Mutating a minibinder against a Clostridioides protein

The target is a zonular occludens toxin domain-containing protein from Clostridioides.

Target sequence: MIYFYSGTNGSGKSLHTARIIYNRLFIQKKDVIANFGINMDIYNSKKKKGRFFYVNNVDLTPKLLKDYARKIHIPGKEGQTLVVIDECSLKFSPRRFNDKDRLSWLEFFDQHRHFGFDFILISIKDRKIDRQIRDILEYDVVHRKVNRFKFLKFFPISIFIAVYTWYGVNVKDHSEFFIYRKKWGKFFDSYKDFNSYDDKNNELLDLVYSNDNLENNS

Starting binder: VSEEDFEDLMEFMAENAPEFSMEFLIDLMEELEPPLDEMSEDQRRRFLRAYYAAMIEKLEEEAQ

Modelled complex:
């Protein structure tokens, strides 16, 4: 699945993303690759979990993902690793996207199920994304805060909705209501436990491109 | 709480109950104490009846 998450700042798209990553790592126990960090105190407090990998936009390429899948994935099994790309317009905008890179990504996205990846691409608006990349999206997930009701005067919650539509056909599939919970805010709240993003980026690259065994000295 | 504000809540519940997930209802349950404290006895009974009706419906859907 390739999901496009949209909405303005404060729409709950980051909150929704936090819930999906949390479920993937700690409930489904599957790996997540993202171009942003999570609260590592929360991550490290869990014992049985999937792995979280940070990678910057420059190193996040179809080649990296194919090499990851070859080393890590069970061949032919779908949905093994979730890739989350925040501010995906910085990566897939028409102005930054040369023809060679565009073709490489289009070919990869066409085969993403075969390689065992699901994608969440996050941006404020889909119109800032390269047109050919938009054509391969499967779901458009629009986020908004539904916090204009009179009852919120005495019911102190923040309510959000994610509306899933089939991309390109513009037909609603379903919607999901969710509320702010302190645990989701904490999940994204801190960068202070990352040593650095460079160190975390090297962890993924070392996993994929180092020798397969940990016994190099044995 | 004013009947106007309470009726706004009841309308939200009634209009959107088919789209509530079990996860949403469970999360909502953990936030009920403050608003329940502000409701009258009659308002609490009406709200909790609607809330538990929605919960029961979702539990029955998941049992299929």
């Amino acid at each position: 699945m390739i999901y496009f998450y949209s909405g303005t700042n404060g729409s709950g798209k980051s909150l929704h993303t936090a819930r999906i990553i949390y479920n993937r790592l700690f409930i489904q126990k599957k790996d997540v690759i993202a171009n942003f960090g999570i609260n590592m105190d929360i991550y490290n407090s869990k014992k049985k979990k999937g792995r979280f990998f940070y990678v910057n936009n420059v190193d996040l390429t179809p080649k990296l993902l194919k090499d990851y899948a070859r080393k890590i994935h069970i061949p032919g099994k779908e949905g093994q690793t979730l890739v989350v790309i925040d501010e995906c317009s910085l990566k897939f905008s028409p102005r930054r996207f040369n023809d060679k890179d565009r073709l490489s990504w289009l070919e990869f996205f066409d085969q993403h199920r075969h390689f065992g990846f699901d994608f969440i691409l996050i941006s404020i608006k889909d119109r800032k994304i390269d047109r050919q990349i938009r054509d391969i999206l499967e779901y458009d997930v629009v986020h908004r805060k539904v916090n204009r009701f009179k009852f919120l005067k005495f019911f102190p919650i923040s309510i959000f909705i994610a509306v899933y539509t089939w991309y390109g056909v513009n037909v609603k599939d379903h919607s999901e209501f969710f509320i702010y919970r302190k645990k989701w805010g904490k999940f994204f709240d801190s960068y202070k436990d990352f040593n650095s993003y460079d160190d975390k980026n090297n962890e993924l690259l070392d996993l994929v491109y180092s020798n397969d065994n940990l016994e190099n000295n044995s | 709480v004013s009947e106007e504000d309470f009726e706004d809540l009841m309308e939200f519940m009634a209009e959107n109950a088919p789209e509530f997930s079990m996860e949403f209802l469970i999360d909502l349950m953990e936030e009920l104490e403050p608003p329940l404290d502000e409701m009258s006895e009659d308002q609490r009974r009406r709200f909790l009846r609607a809330y538990y009706a929605a919960m029961i419906e979702k539990l029955e859907e998941e049992a299929q």

Nothing here is measured in a lab: all structures and outcomes are computer predictions.

The first variant makes F24H and P35E in the starting binder, the initial parent. Binder F24 lies against target F177, F178 and I179, and P35 against target F154 and F155. The result is a large loss of predicted affinity, so the parent stays. The variant cannot be placed reliably on the target, probably because polar side chains suit these hydrophobic patches poorly.

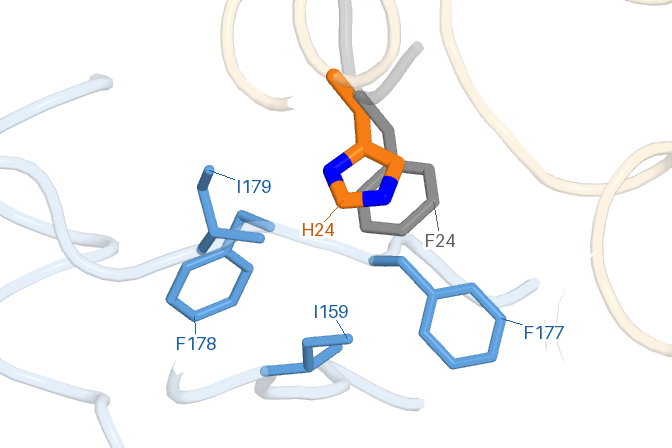
F24H, with the old side chain in gray, the new one in orange, and target I159, F177, F178 and I179 in blue. The close-ups each come from a single predicted structure, whose polar contacts are dashed; some don't hold up in repeat predictions, and the text doesn't count them.

Next come S21D and E30D. Binder S21 has no stable contact, while E30 forms a salt bridge with target R181. Applied to this binder, the pair is predicted to benefit binding, and the variant becomes the parent. D30 keeps the bridge and also rests against R181, while binder E31 gains contact with target I179. Closer packing may outweigh placing D21 near the like-charged target E176, though neither mutation is tested alone.

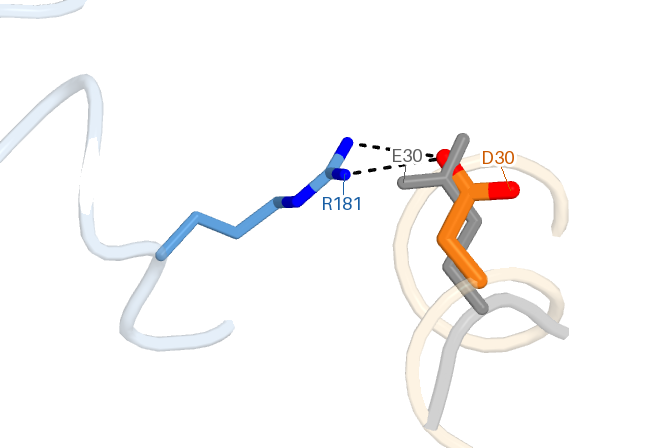
E30D beside target R181.

F12L changes a ring that touches target V146, F149, F151, I159 and F177, and D27E changes an acid that meets target I179 and pairs with R181. Together they are predicted to weaken binding greatly, and both are dropped. No dependable bound structure emerges. Conservative as they look, leucine may underfill the broad hydrophobic site, or the longer glutamate may misplace its charge.

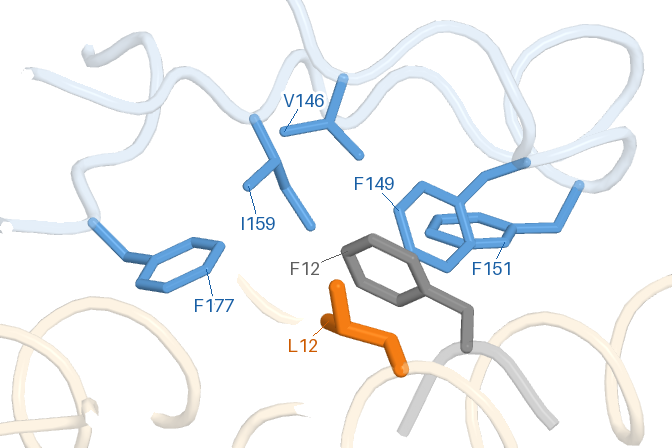
F12L among target V146, F149, F151, I159 and F177.

Another variant combines L9H, N16R, E23L and P35D. In the parent, L9 touches target F151, F154 and F155, N16 touches target F177, E23 pairs with target R19, and P35 meets target F155. Computationally, this binder compares very unfavorably with the parent and is discarded. It shifts on the target, losing salt bridges to target K150 and K153. Likely burdens include polar H9 against target F149 and F151, and R16 near the positive target K172.

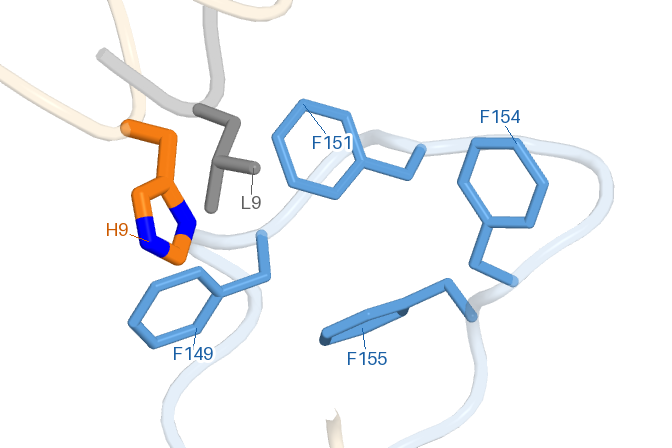
L9H with target F149, F151, F154 and F155.

F24W and D30W introduce two tryptophans. Binder F24 sits among target I159, F177, F178 and I179, and D30 pairs with target R181. Predicted affinity falls steeply, and the parent stands. With no trustworthy placement to inspect, crowding at position 24 and removal of the acid at 30 are both plausible causes.

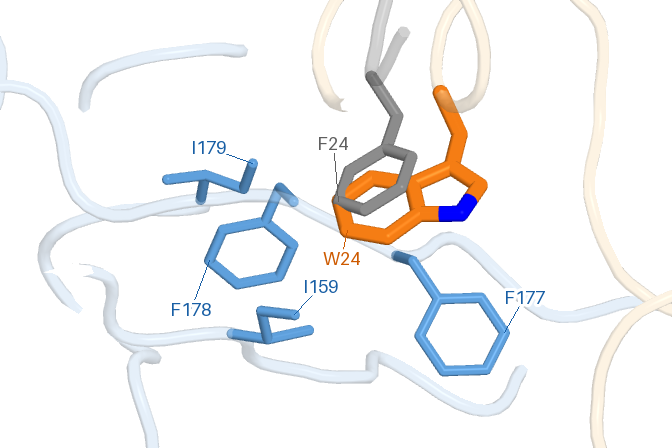
F24W with target I159, F177, F178 and I179.

The next mutations are V1P, D5I, E23M and P35Y. Binder V1 touches target F154, and D5 touches target K150 and F154 while pairing with K153. Binder E23 pairs with target R19, and P35 meets target F155. In this binder the set is predicted to be beneficial, and all four pass into the new parent. I5 gives up the salt bridge but adds target F151, and Y35 adds target P156. P1 and M23 keep their neighbors, although M23 cannot form a salt bridge. Fuller coverage of the hydrophobic surface may explain the shared gain.

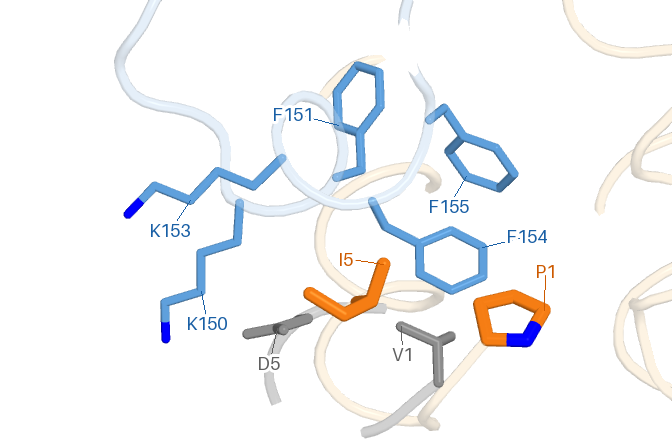
D5I and V1P with target K150, F151, K153, F154 and F155.

D8E, E11D, E15D and D27I alter four acids. Binder D8 hydrogen-bonds to the backbone of target K150 and F151, E11 has no regular partner, and E15 and D27 pair with target R148 and R181, respectively. The mutations weaken predicted binding and are not kept. E8 preserves the hydrogen bonds, but D15 no longer reaches the target, and I27 offers contact without charge. The lost salt bridges are a likely cost.

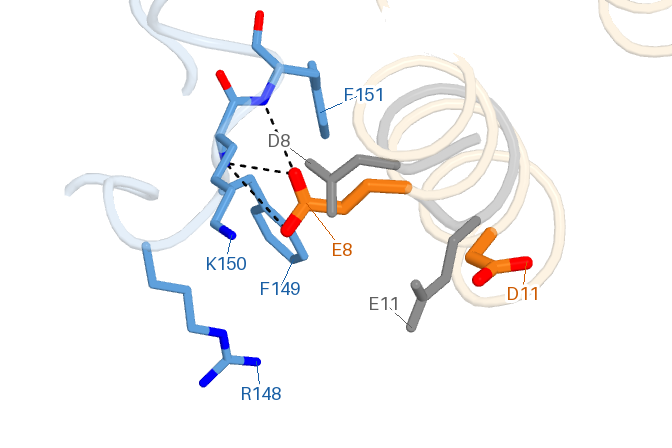
D8E and E11D with target R148, F149, K150 and F151.

Now consider P1A, L9I, F12M and F24Y. Binder P1 touches target F154, L9 touches target F151, and both phenylalanines reach target I159 and F177. Computationally, this variant binds far less favorably than the parent, which is retained. A1 loses its contact, M12 holds only target F149 and F151, and Y24 loses target I159. This suggests a less complete hydrophobic center.

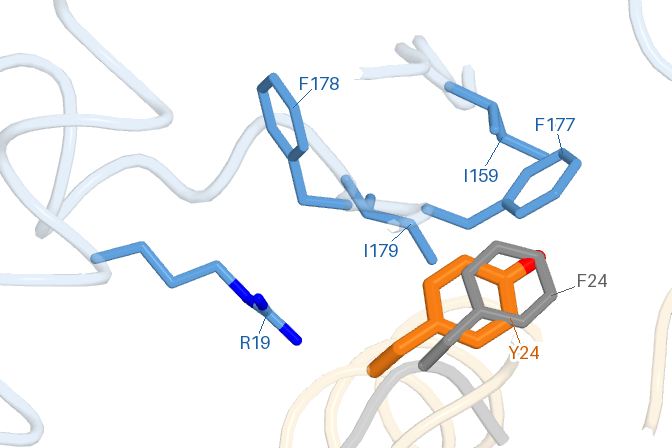
F24Y with target R19, I159, F177, F178 and I179.

E4D, D21E, F24N and L28I come together. Binder E4 pairs with target K150, and D21 now pairs with target R19, while F24 and L28 share target I179. The outcome is a large predicted loss, leaving the parent unchanged. The binder's position becomes uncertain. Replacing the ring at 24 with a small polar amide is a natural suspect, but its effect is not isolated.

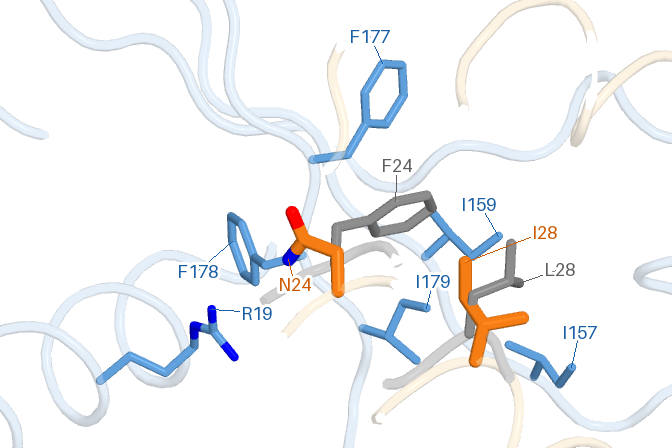
F24N and L28I with target R19, I157, I159, F177, F178 and I179.

In the variant with E38Q and A54L, the original E38 only grazes target F154, and A54 has no lasting target contact. Applied to the parent, the pair is predicted to be roughly neutral and is not adopted. Q38 still just brushes F154, and L54 finds no partner, so these positions probably contribute little to the interface.

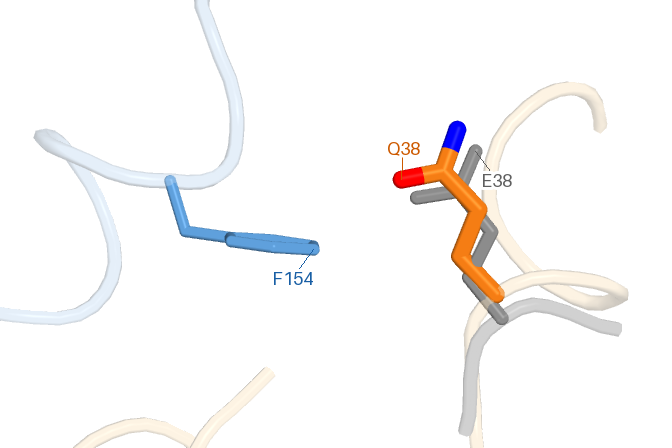
E38Q near target F154.

L9V, E15Y, E31F and E38V follow. Binder L9 touches target F151, E15 and E31 pair with target R148 and R181, respectively, and E38 skims target F154. The set is expected to weaken binding and is left behind. V9 keeps its contact, and F31 lies against target F155, P156 and I157, but both salt bridges disappear. The new aromatic contacts apparently do not repay the losses.

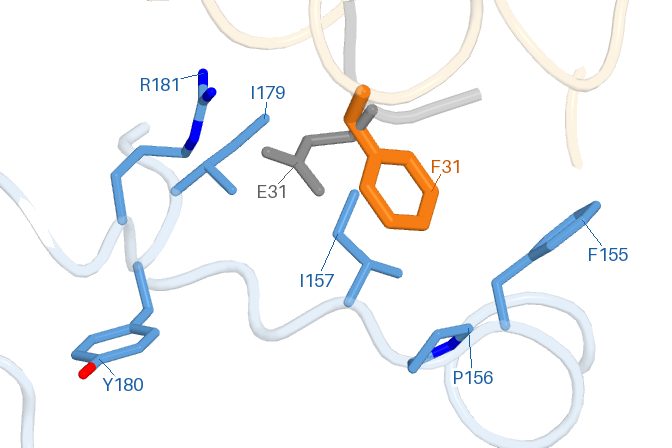
E31F with target F155, P156, I157, I179, Y180 and R181.

Next are D8E, F24N, D27E and Y35F. Binder D8 bonds to the target backbone, F24 occupies its hydrophobic site, D27 pairs with target R181, and Y35 covers target F155 and P156. Computed binding is much less favorable than for the parent, so none is kept. E8 and F35 preserve the old contacts. N24 hydrogen-bonds to target R19 and the F177 backbone but loses I159 and I179, while E27 trades its salt bridge for a hydrogen bond to target W184. Added hydrogen bonds seem a poor substitute for the lost packing and charge pairing.

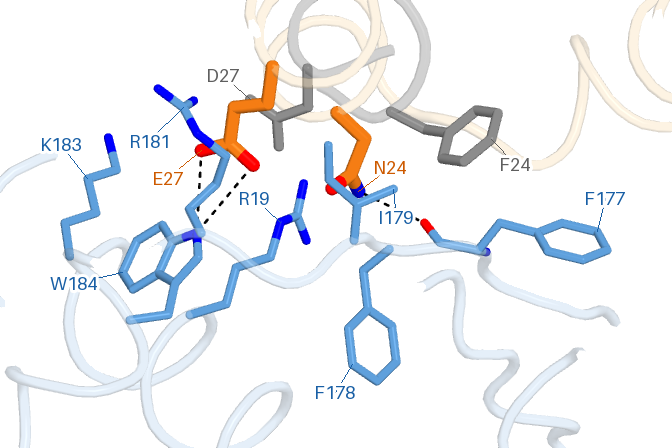
F24N and D27E with target R19, F177, F178, I179, R181, K183 and W184.

Another pair is E19D and L32M. Binder E19 forms a salt bridge with target K172, hydrogen-bonds to S175 and touches F177, while binder L32 meets target F155. Predicted affinity is about level, and the parent stays. D19 loses both polar interactions, whereas M32 adds target I157, so losses and gains may cancel.

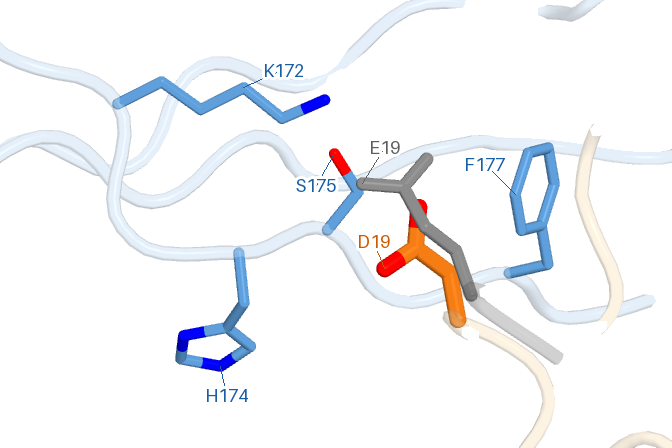
E19D with target K172, H174, S175 and F177.

E19D is then combined with F20R, F24Y and E31D. Binder E19, F20 and F24 all touch target F177, and E31 meets target I157 and pairs with R181. These mutations sharply weaken predicted binding and are dropped. No reliable complex is obtained. Since E19D is tolerated alongside L32M, suspicion falls more on the others, particularly the charge and hydroxyl introduced around target F177.

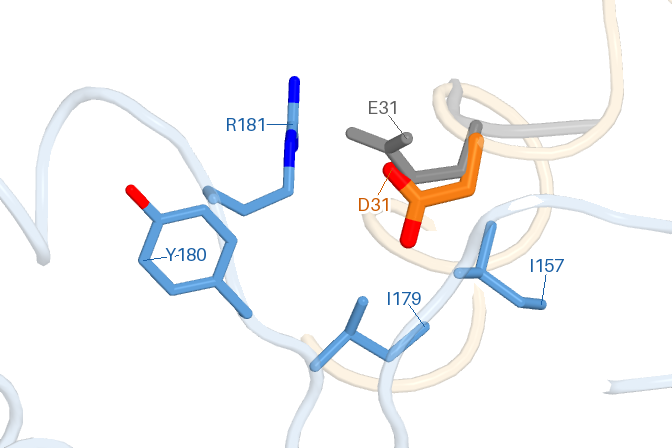
E31D, with the variant overlaid on the parent's pose, beside target I157, I179, Y180 and R181.

E15D, E19Q, L28H and E31L change three acids and a leucine. Binder E15, E19 and E31 pair with target R148, K172 and R181, respectively, and L28 touches target I179. The variant shows a large loss of predicted affinity and is set aside. Its contacts are too uncertain to read, but it plausibly sacrifices salt bridges while putting a polar ring against a hydrophobic residue.

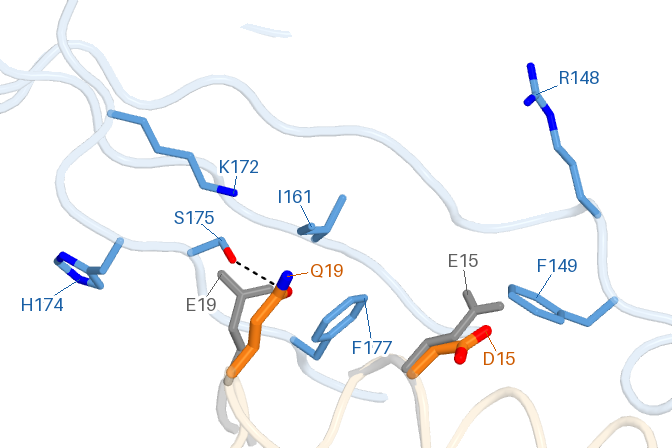
E19Q and E15D with target R148, F149, I161, K172, H174, S175 and F177.

F12L and F24W make one side chain smaller and another larger. Both original rings touch target I159 and F177. Applied to this binder, the pair is predicted to be strongly detrimental, and the parent is kept. L12 loses target I159, while W24 retains all its neighbors. Shape may matter here, but such modest contact changes do not explain the size of the loss.

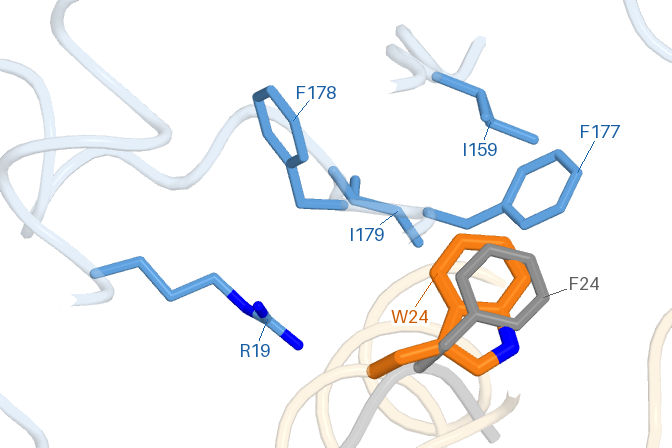
F24W with target R19, I159, F177, F178 and I179.

The best design by prediction carries S21D and E30D together with V1P, D5I, E23M and P35Y: PSEEIFEDLMEFMAENAPEFDMMFLIDLMDELEPYLDEMSEDQRRRFLRAYYAAMIEKLEEEAQ

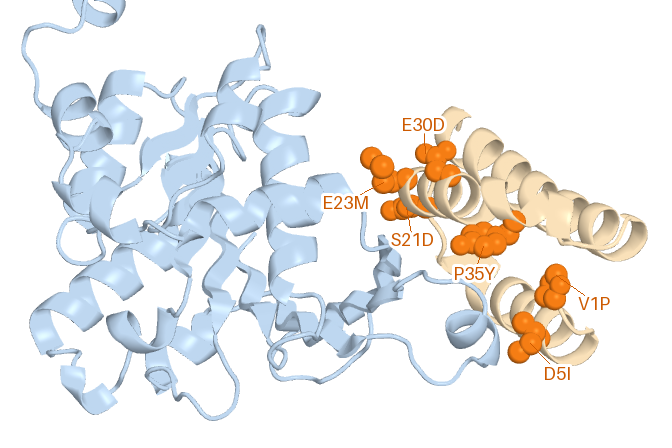
The final complex, with the target in pale blue, the binder in pale orange, and side chains that differ from the start as orange spheres.

For this target, the predictions favor a hydrophobic center with phenylalanine at binder positions 12 and 24, together covering target F149, F151, I159 and F177 through I179. Every variant that changes either ring fares far worse, although each carries more than one mutation. Binder L9, F20, L28 and L32 extend this nonpolar face. Toward target F151, F154, F155 and P156, the favored combination includes nonpolar I5 and aromatic Y35.

Around that center, the predictions favor acids facing the target's positive residues, notably binder E15 at target R148 and binder D27, D30 and E31 at target R181, with binder D8 bonding to the target backbone. Some salt bridges appear dispensable, since those from binder positions 5, 19 and 23 are lost in variants that match or beat their parent. Changes at 38 and 54 make little difference together. The predictions argue against resizing the central rings, putting polar groups on the hydrophobic face, or trading the acids at 15, 27, 30 and 31 for hydrophobic side chains.